The target is a phosphoribosyltransferase domain-containing protein from unclassified Armatimonadota.

Target sequence: MGISIHPFENRAQAGRELAAALDDLREADCLALAVPRGGVVVGYEVALELRIDLDVIVPRKIGAPGQPELAIGAVASWGDHERIVDSDAVRYLGVDEDYIDRQVRQELAEVNRRLLAYRGTTEPPDVVDRNVILIDDGIATGYTTRAAAVALRKLGAGEIILAVPVAPPEALRAIEPYVDRVVCLKTPTPFMAVGYWYHDFAQVSDSEVVELLRKARQDRSDASR

Starting binder: MIEIEEVSPGHFIVRFRGQEFEFKNAKLFTLKDSKGQTLYRIVILDPDDDSDSNTANFWPNRR

Backbone model:
């Protein structure tokens, strides 16, 4: 299965397969924390199937000086300015610490704006000693995933479980020290890009994120009956 | 073995391990890791999407 890998049809289908791999967590006291925007589609399906709560965690990349498209690190919501920095990239590109500090502040301002847009608040969910499933639609570099995991540790999370449909083996190895468990459905080599592993990988809108979060809350309320 | 061709500005064809990949509206970066191994990174440019999913990595010397 892992050598001959077919793309997922779409994020929702991948999420249903991911939920099956997480069946031991069905109805557990844990929180699915999805990385917007695409990760929320995956996370919604996981939360629905496992009958657990869904929320978002917002990481953002830090771009290189003069080349904002080239990620050299990341920050995430609720991480108290903790950053992930790719030391190889920073050294190779000659990036100074003052630049990184400025970018962290800028990106955290955008994090707060997105938290308000998606959740109506910048306050973190209560994850103290609670198991958390960190979910995305895939990993290419792992900067944002690691930043999210660091933030969850600072919030006092119990176990952090990384769950993604697809990632390259080297990214998973880099993430392993930051999480307690990894669930990944496909680990193709060569990996290329996340979207290569989905037949339909259309862009997800902010309004779709908001609607999926609303539906997840409604589903939980209905299920309690 | 990798072959990367920029057929026009921001339009790349990558031939790698018997496969061909096409990227439009993208930039190519060349980096090295701590072991001196080359990374070719292609980033699809989308000002509204900073997702990790817009990055393609090609490690010509890794398995």

All structures and effects below were computed by a prediction model, and none was measured in a lab.

## Candidate 1: L31M and I44A

Binder Leu31, on strand 4, rested against target Leu70 and Tyr92, while binder Ile44 had no stable target contact. The predicted effect was strongly negative. Met31 kept both partners, so the contacts did not explain the drop, though shrinking Ile44 may have weakened the binder's own fold.

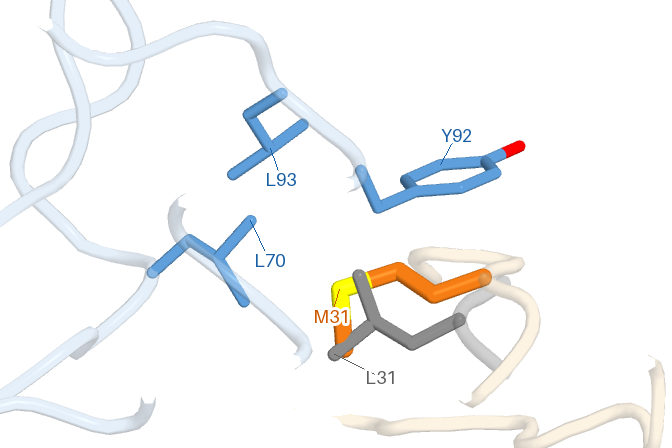
L31M is shown with the old side chain gray, the new one orange, and target Leu70, Tyr92 and Leu93 blue. Each close-up shows one of several predicted models, with close polar atoms joined by dashes; the discussion ignores those that don't recur across predictions.

## Candidate 2: F29H and V43A

Binder Phe29 lay across a target loop at Gln67, Glu69 and Leu70, and binder Val43 grazed Glu69. By the model, this candidate was about as likely to bind as the start. His29 hydrogen-bonded to Gln67 and Glu69 and still touched Leu70, while Ala43 met Glu69. Polar contacts may have offset the smaller ring.

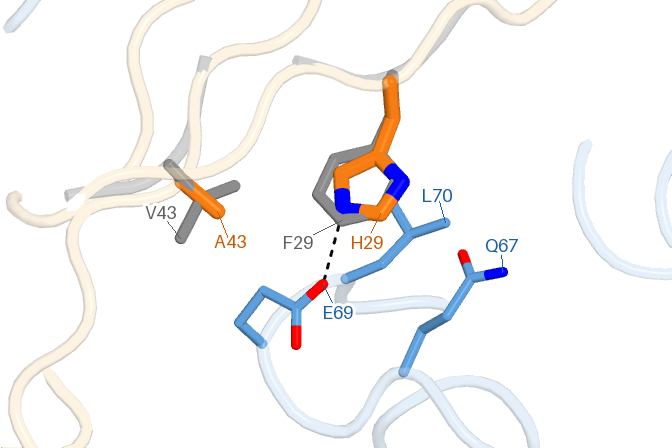
F29H and V43A appear beside target Gln67, Glu69 and Leu70.

## Candidate 3: Q19Y and F29W

Binder Gln19 only brushed target Pro190, whereas binder Phe29 covered the target's Gln67 loop. The predicted effect was neutral. Tyr19 reached target Ile3 and Pro190, and Trp29 added a hydrogen bond to Gln67, but binder Phe16 left target Met192, possibly cancelling any gain.

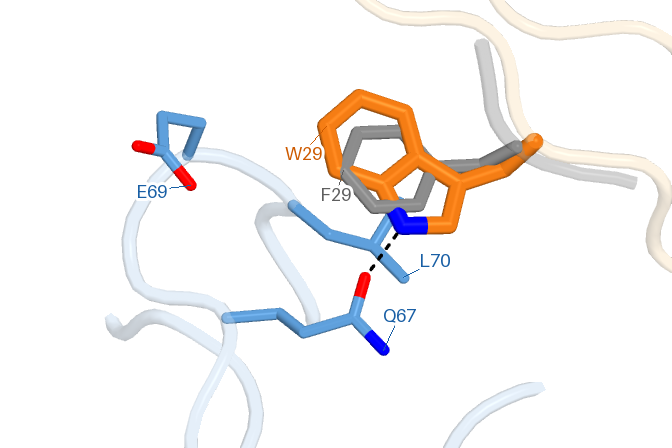
F29W is shown against target Gln67, Glu69 and Leu70.

## Candidate 4: D50N

Asp50, in a binder loop, formed a salt bridge with target Arg60 and used its backbone to hydrogen-bond to target Lys61. Removing the charge left the prediction essentially unchanged. Asn50 leaned on both residues instead, suggesting that the salt bridge was dispensable.

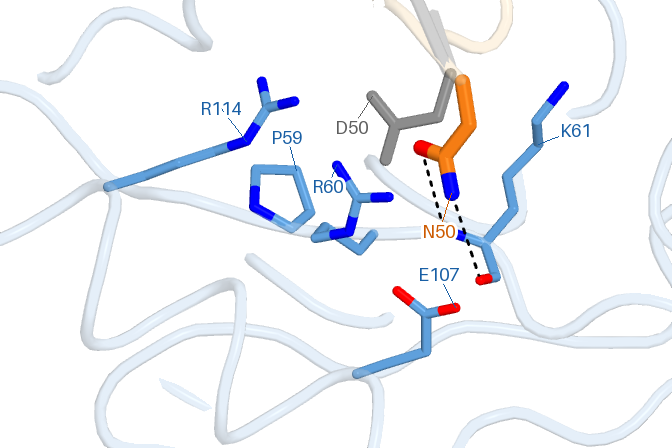
D50N appears near target Arg60, Lys61 and Arg114.

## Candidate 5: A56L

On strand 6, binder Ala56 made only glancing contact with target Met192 and Ala193. Leucine made the design less likely to bind, by the model. It touched both, but binder Asn57 lost its backbone hydrogen bond with Met192, and binder Phe16 and Phe21 lost target Met192 and Tyr196, respectively. The extra bulk probably displaced its neighbors.

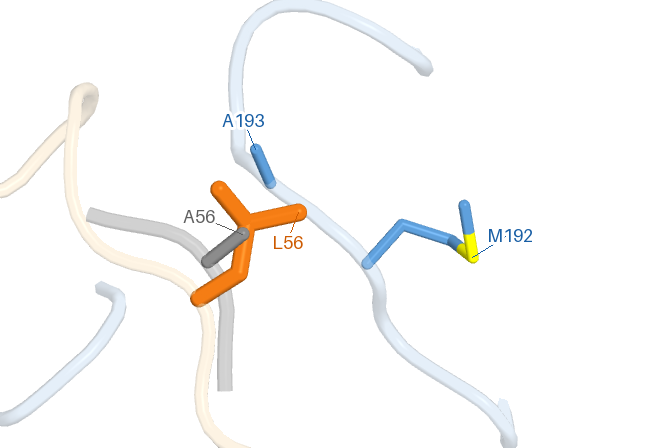
A56L is drawn with target Met192 and Ala193.

## Candidate 6: K27H and D48Q

Binder Lys27 formed a salt bridge with target Glu69, and the backbone of binder Asp48 hydrogen-bonded to target Arg37. With a neutral predicted effect, the start remained the running best. His27 hydrogen-bonded to Glu69, and Gln48 kept the backbone bond, which needs no particular side chain. That may explain the tolerance, despite some lost contact with target Met192.

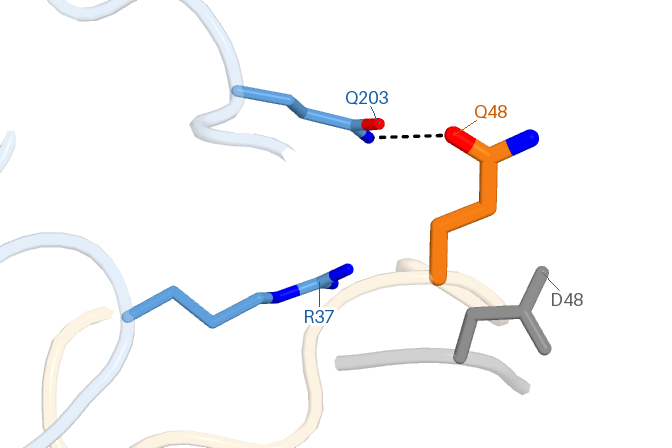
D48Q is shown with target Arg37 and Gln203.

## Candidate 7: S53V and N57D

Binder Ser53 sat against target Val194 and Phe201, while binder Asn57 hydrogen-bonded to the backbones of target Ala140 and Met192. The predicted effect was positive, and this became the running best.

Val53 added a backbone-to-backbone hydrogen bond with Val194, whereas Asp57 gave up its bonds and merely skimmed target Thr141. Binder Gln19 and Phe21 settled onto target Pro190, and binder Phe23 replaced Phe16 and Phe58 against target Met192. This repacking may have helped, but neither mutation was tested alone.

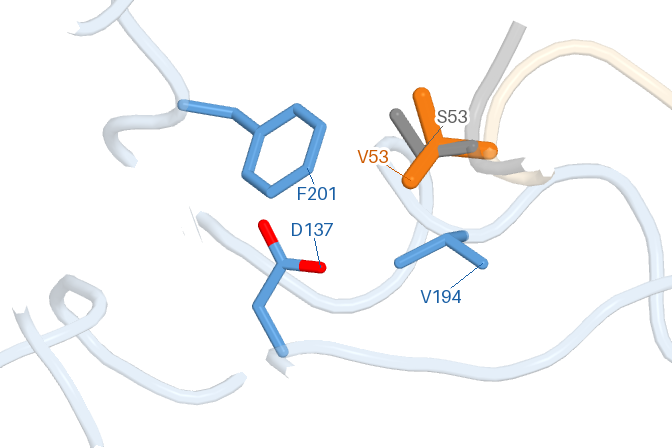
S53V appears among target Asp137, Val194 and Phe201.

## Candidate 8: F29L and D50K

Binder Phe29 still covered the target's Gln67 loop, and binder Asp50 now paired with target Arg60 and Arg114. By the model, the candidate was far less likely to bind than the running best, and it could not be placed reliably. Lysine between two arginines was probably repelled, although losing the aromatic ring could also have hurt.

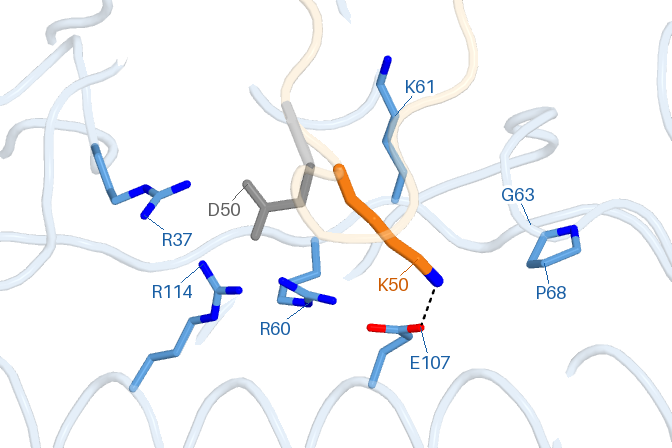
D50K is drawn with target residues including Arg37, Arg60, Lys61 and Arg114.

## Candidate 9: R41Q and D52H

Binder Arg41 touched target Leu70 and hydrogen-bonded to target Tyr143 and the Ala71 backbone. Binder Asp52 bonded to the backbone of target Ala140, Thr141 and Gly142, plus the Thr141 side chain. The predicted effect was sharply negative, leaving no trustworthy pose. That target loop resembles a phosphate-binding site, where backbone amides cradle an anion, so histidine probably suited it poorly. The lost arginine may have mattered too.

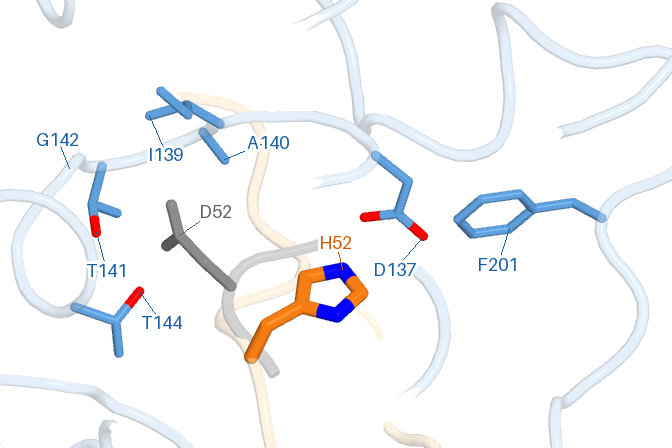
D52H is laid onto the earlier design's pose, near target Ala140, Thr141 and Gly142.

## Candidate 10: F23L and L31M

Binder Phe23 contacted target Met192, and binder Leu31 met target Leu70, Tyr92 and Leu93. The model found no real difference. Leu23 kept Met192, and Met31 exchanged Leu93 for target Ala89. Methionine's tolerance here points toward I44A as the problem in candidate 1, although the backgrounds differed.

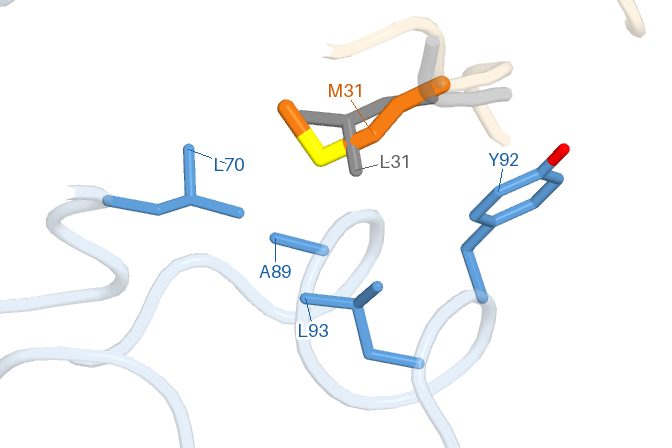
L31M appears with target Leu70, Ala89, Tyr92 and Leu93.

## Candidate 11: F21L and T30G

Binder Phe21, on strand 3, lay on target Pro190 and Met192, while binder Thr30 hardly reached target Tyr92. The pair had a neutral predicted effect. Leu21 retained both partners and Gly30 stayed peripheral, suggesting that this nonpolar patch did not require a ring at position 21.

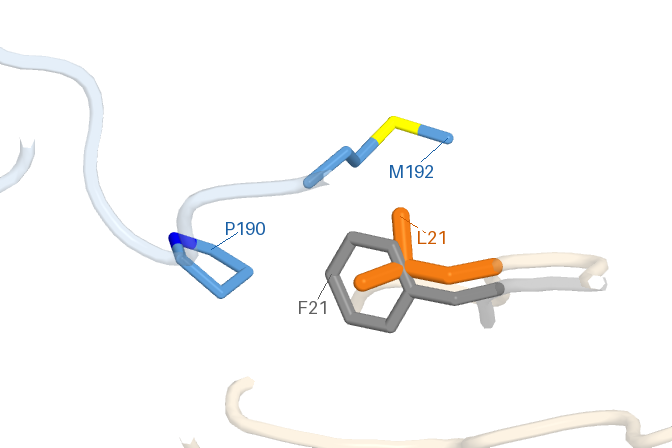
F21L is shown beside target Pro190 and Met192.

## Candidate 12: F21I and V53S

Binder Phe21 touched target Pro190 and Met192, and binder Val53 touched target Val194 and Phe201, with a backbone bond to the former. This candidate was more likely to bind, by the model, and became the running best.

Ile21 contacted target Met192 and Tyr196, and binder Gln19 gained a hydrogen bond to Tyr196. The restored Ser53 kept its neighbors but lost the backbone bond. Isoleucine may have seated the strand better, though the two mutations were not separated. Only F21I and N57D now distinguished the design from the start.

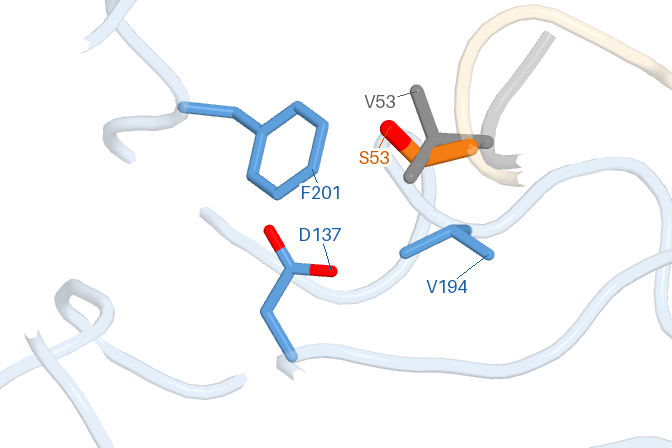
V53S is drawn with target Asp137, Val194 and Phe201.

## Candidate 13: D52L

Binder Asp52 was hydrogen-bonded into the target loop from Ala140 to Gly142. Replacing it had a negative predicted effect. Leu52 left that loop for target Lys61, Ala71 and Tyr143. Leucine's side chain cannot accept hydrogen bonds, and its new packing apparently did not compensate.

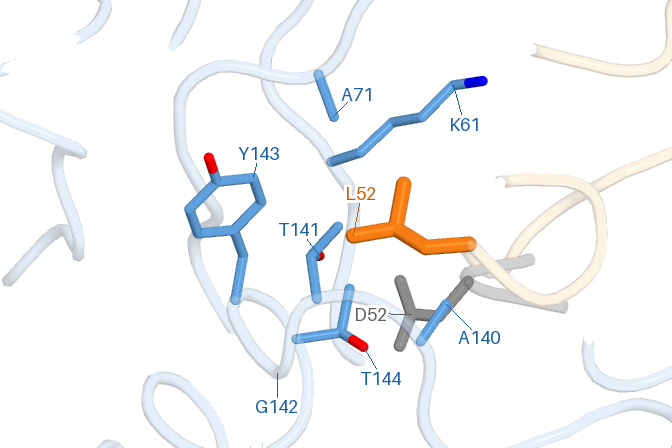
D52L is shown with target Lys61, Ala71 and Ala140 through Thr144.

## Candidate 14: S34D

Ser34, in a binder loop, hydrogen-bonded through its backbone to target Asp88. The predicted effect was positive, so S34D joined the running best. Asp34 sat against Asp88, bringing two negative charges together. That would normally be unfavorable, and the contacts did not explain the gain.

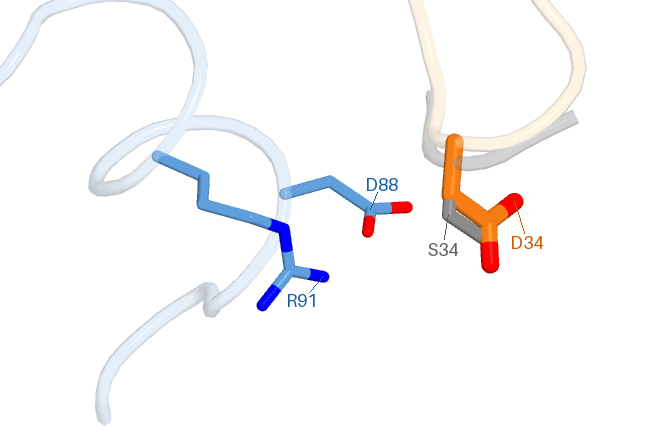
S34D appears next to target Asp88 and Arg91.

## Candidate 15: F29V

Binder Phe29 spanned target Gln67, Glu69 and Leu70. With valine there, the design was less likely to bind, by the model. Val29 reached only Leu70, and binder Arg41 lost its bond to target Tyr143. Since histidine and tryptophan had been tolerated, this loop seemed to prefer a broad, flat ring.

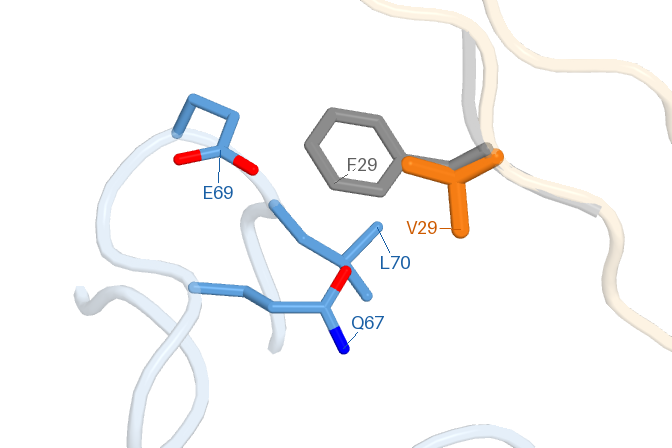
F29V is drawn against target Gln67, Glu69 and Leu70.

## Candidate 16: R41L and D48W

Binder Arg41 hydrogen-bonded to target Ala71 and Tyr143, and the backbone of binder Asp48 to target Arg37 and Arg114. A large negative effect was predicted, with no dependable placement of the binder. Leucine could not reproduce arginine's bonds, and tryptophan may have crowded a site that had accepted glutamine. Both candidates lacking Arg41 fared badly, but each carried another mutation.

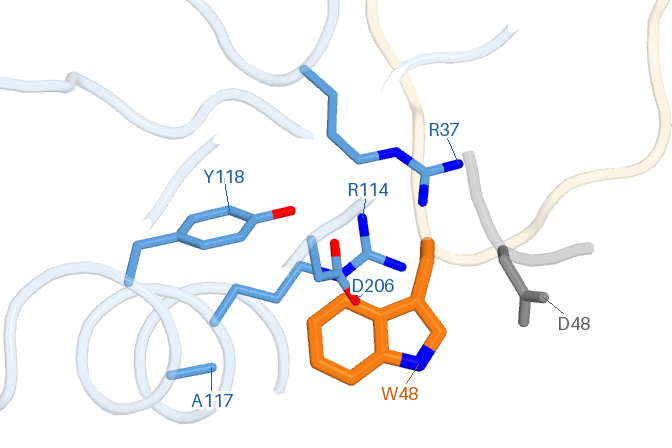
D48W is shown with target residues including Arg37, Arg114 and Tyr118.

## Candidate 17: D50E

Binder Asp50 paired with target Arg60 and hydrogen-bonded to the backbone of target Lys61. The longer acid had a neutral predicted effect and was not kept. Glu50 preserved the salt bridge but lost Lys61, suggesting some latitude in geometry here.

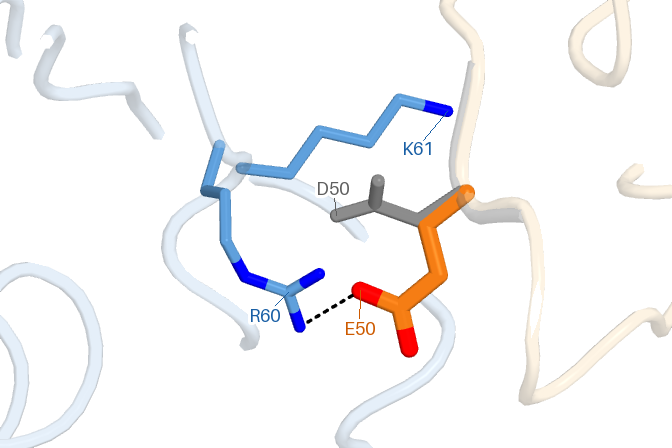
D50E appears beside target Arg60 and Lys61.

## The final design and what the target wants

Candidate 14 was the best overall, carrying F21I, S34D and N57D. By the model, it was far more likely to bind than the start, and its interface was predicted with confidence.

Final binder: MIEIEEVSPGHFIVRFRGQEIEFKNAKLFTLKDDKGQTLYRIVILDPDDDSDSNTADFWPNRR

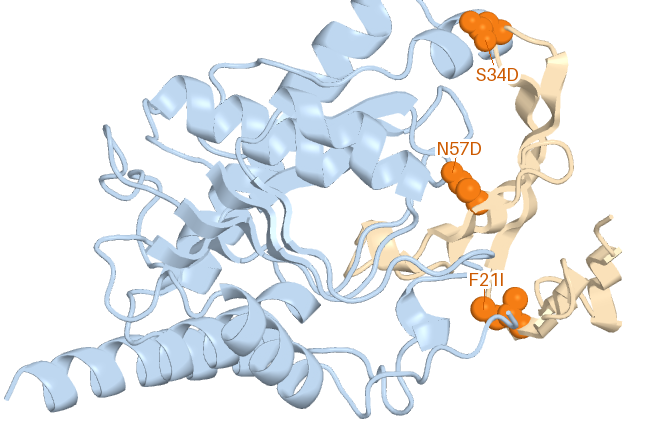
The whole final complex shows the target in pale blue and the binder in pale orange, with side chains that differ from the start as orange spheres.

The predictions favor aspartate at binder position 52, bonded into the target's Ala140 to Gly142 loop, and an aromatic ring at 29, covering target Gln67, Glu69 and Leu70. Single mutations support both. Keeping binder Arg41 against target Ala71 and Tyr143 also looks favorable, on less direct evidence.

They also favor nonpolar side chains at binder positions 21 and 31, facing target Met192 and Tyr92 respectively, and a small residue at 56. Position 50 accepts an acid or a neutral amide. Binder Asp34 is favored for unclear reasons, while the individual contributions of Ile21 and Asp57 remain unknown. The model argues against leucine at binder position 52 or 56 and valine at 29 and, from paired mutations only, against positive charge at 50, a bulky ring at 48 and truncating Ile44.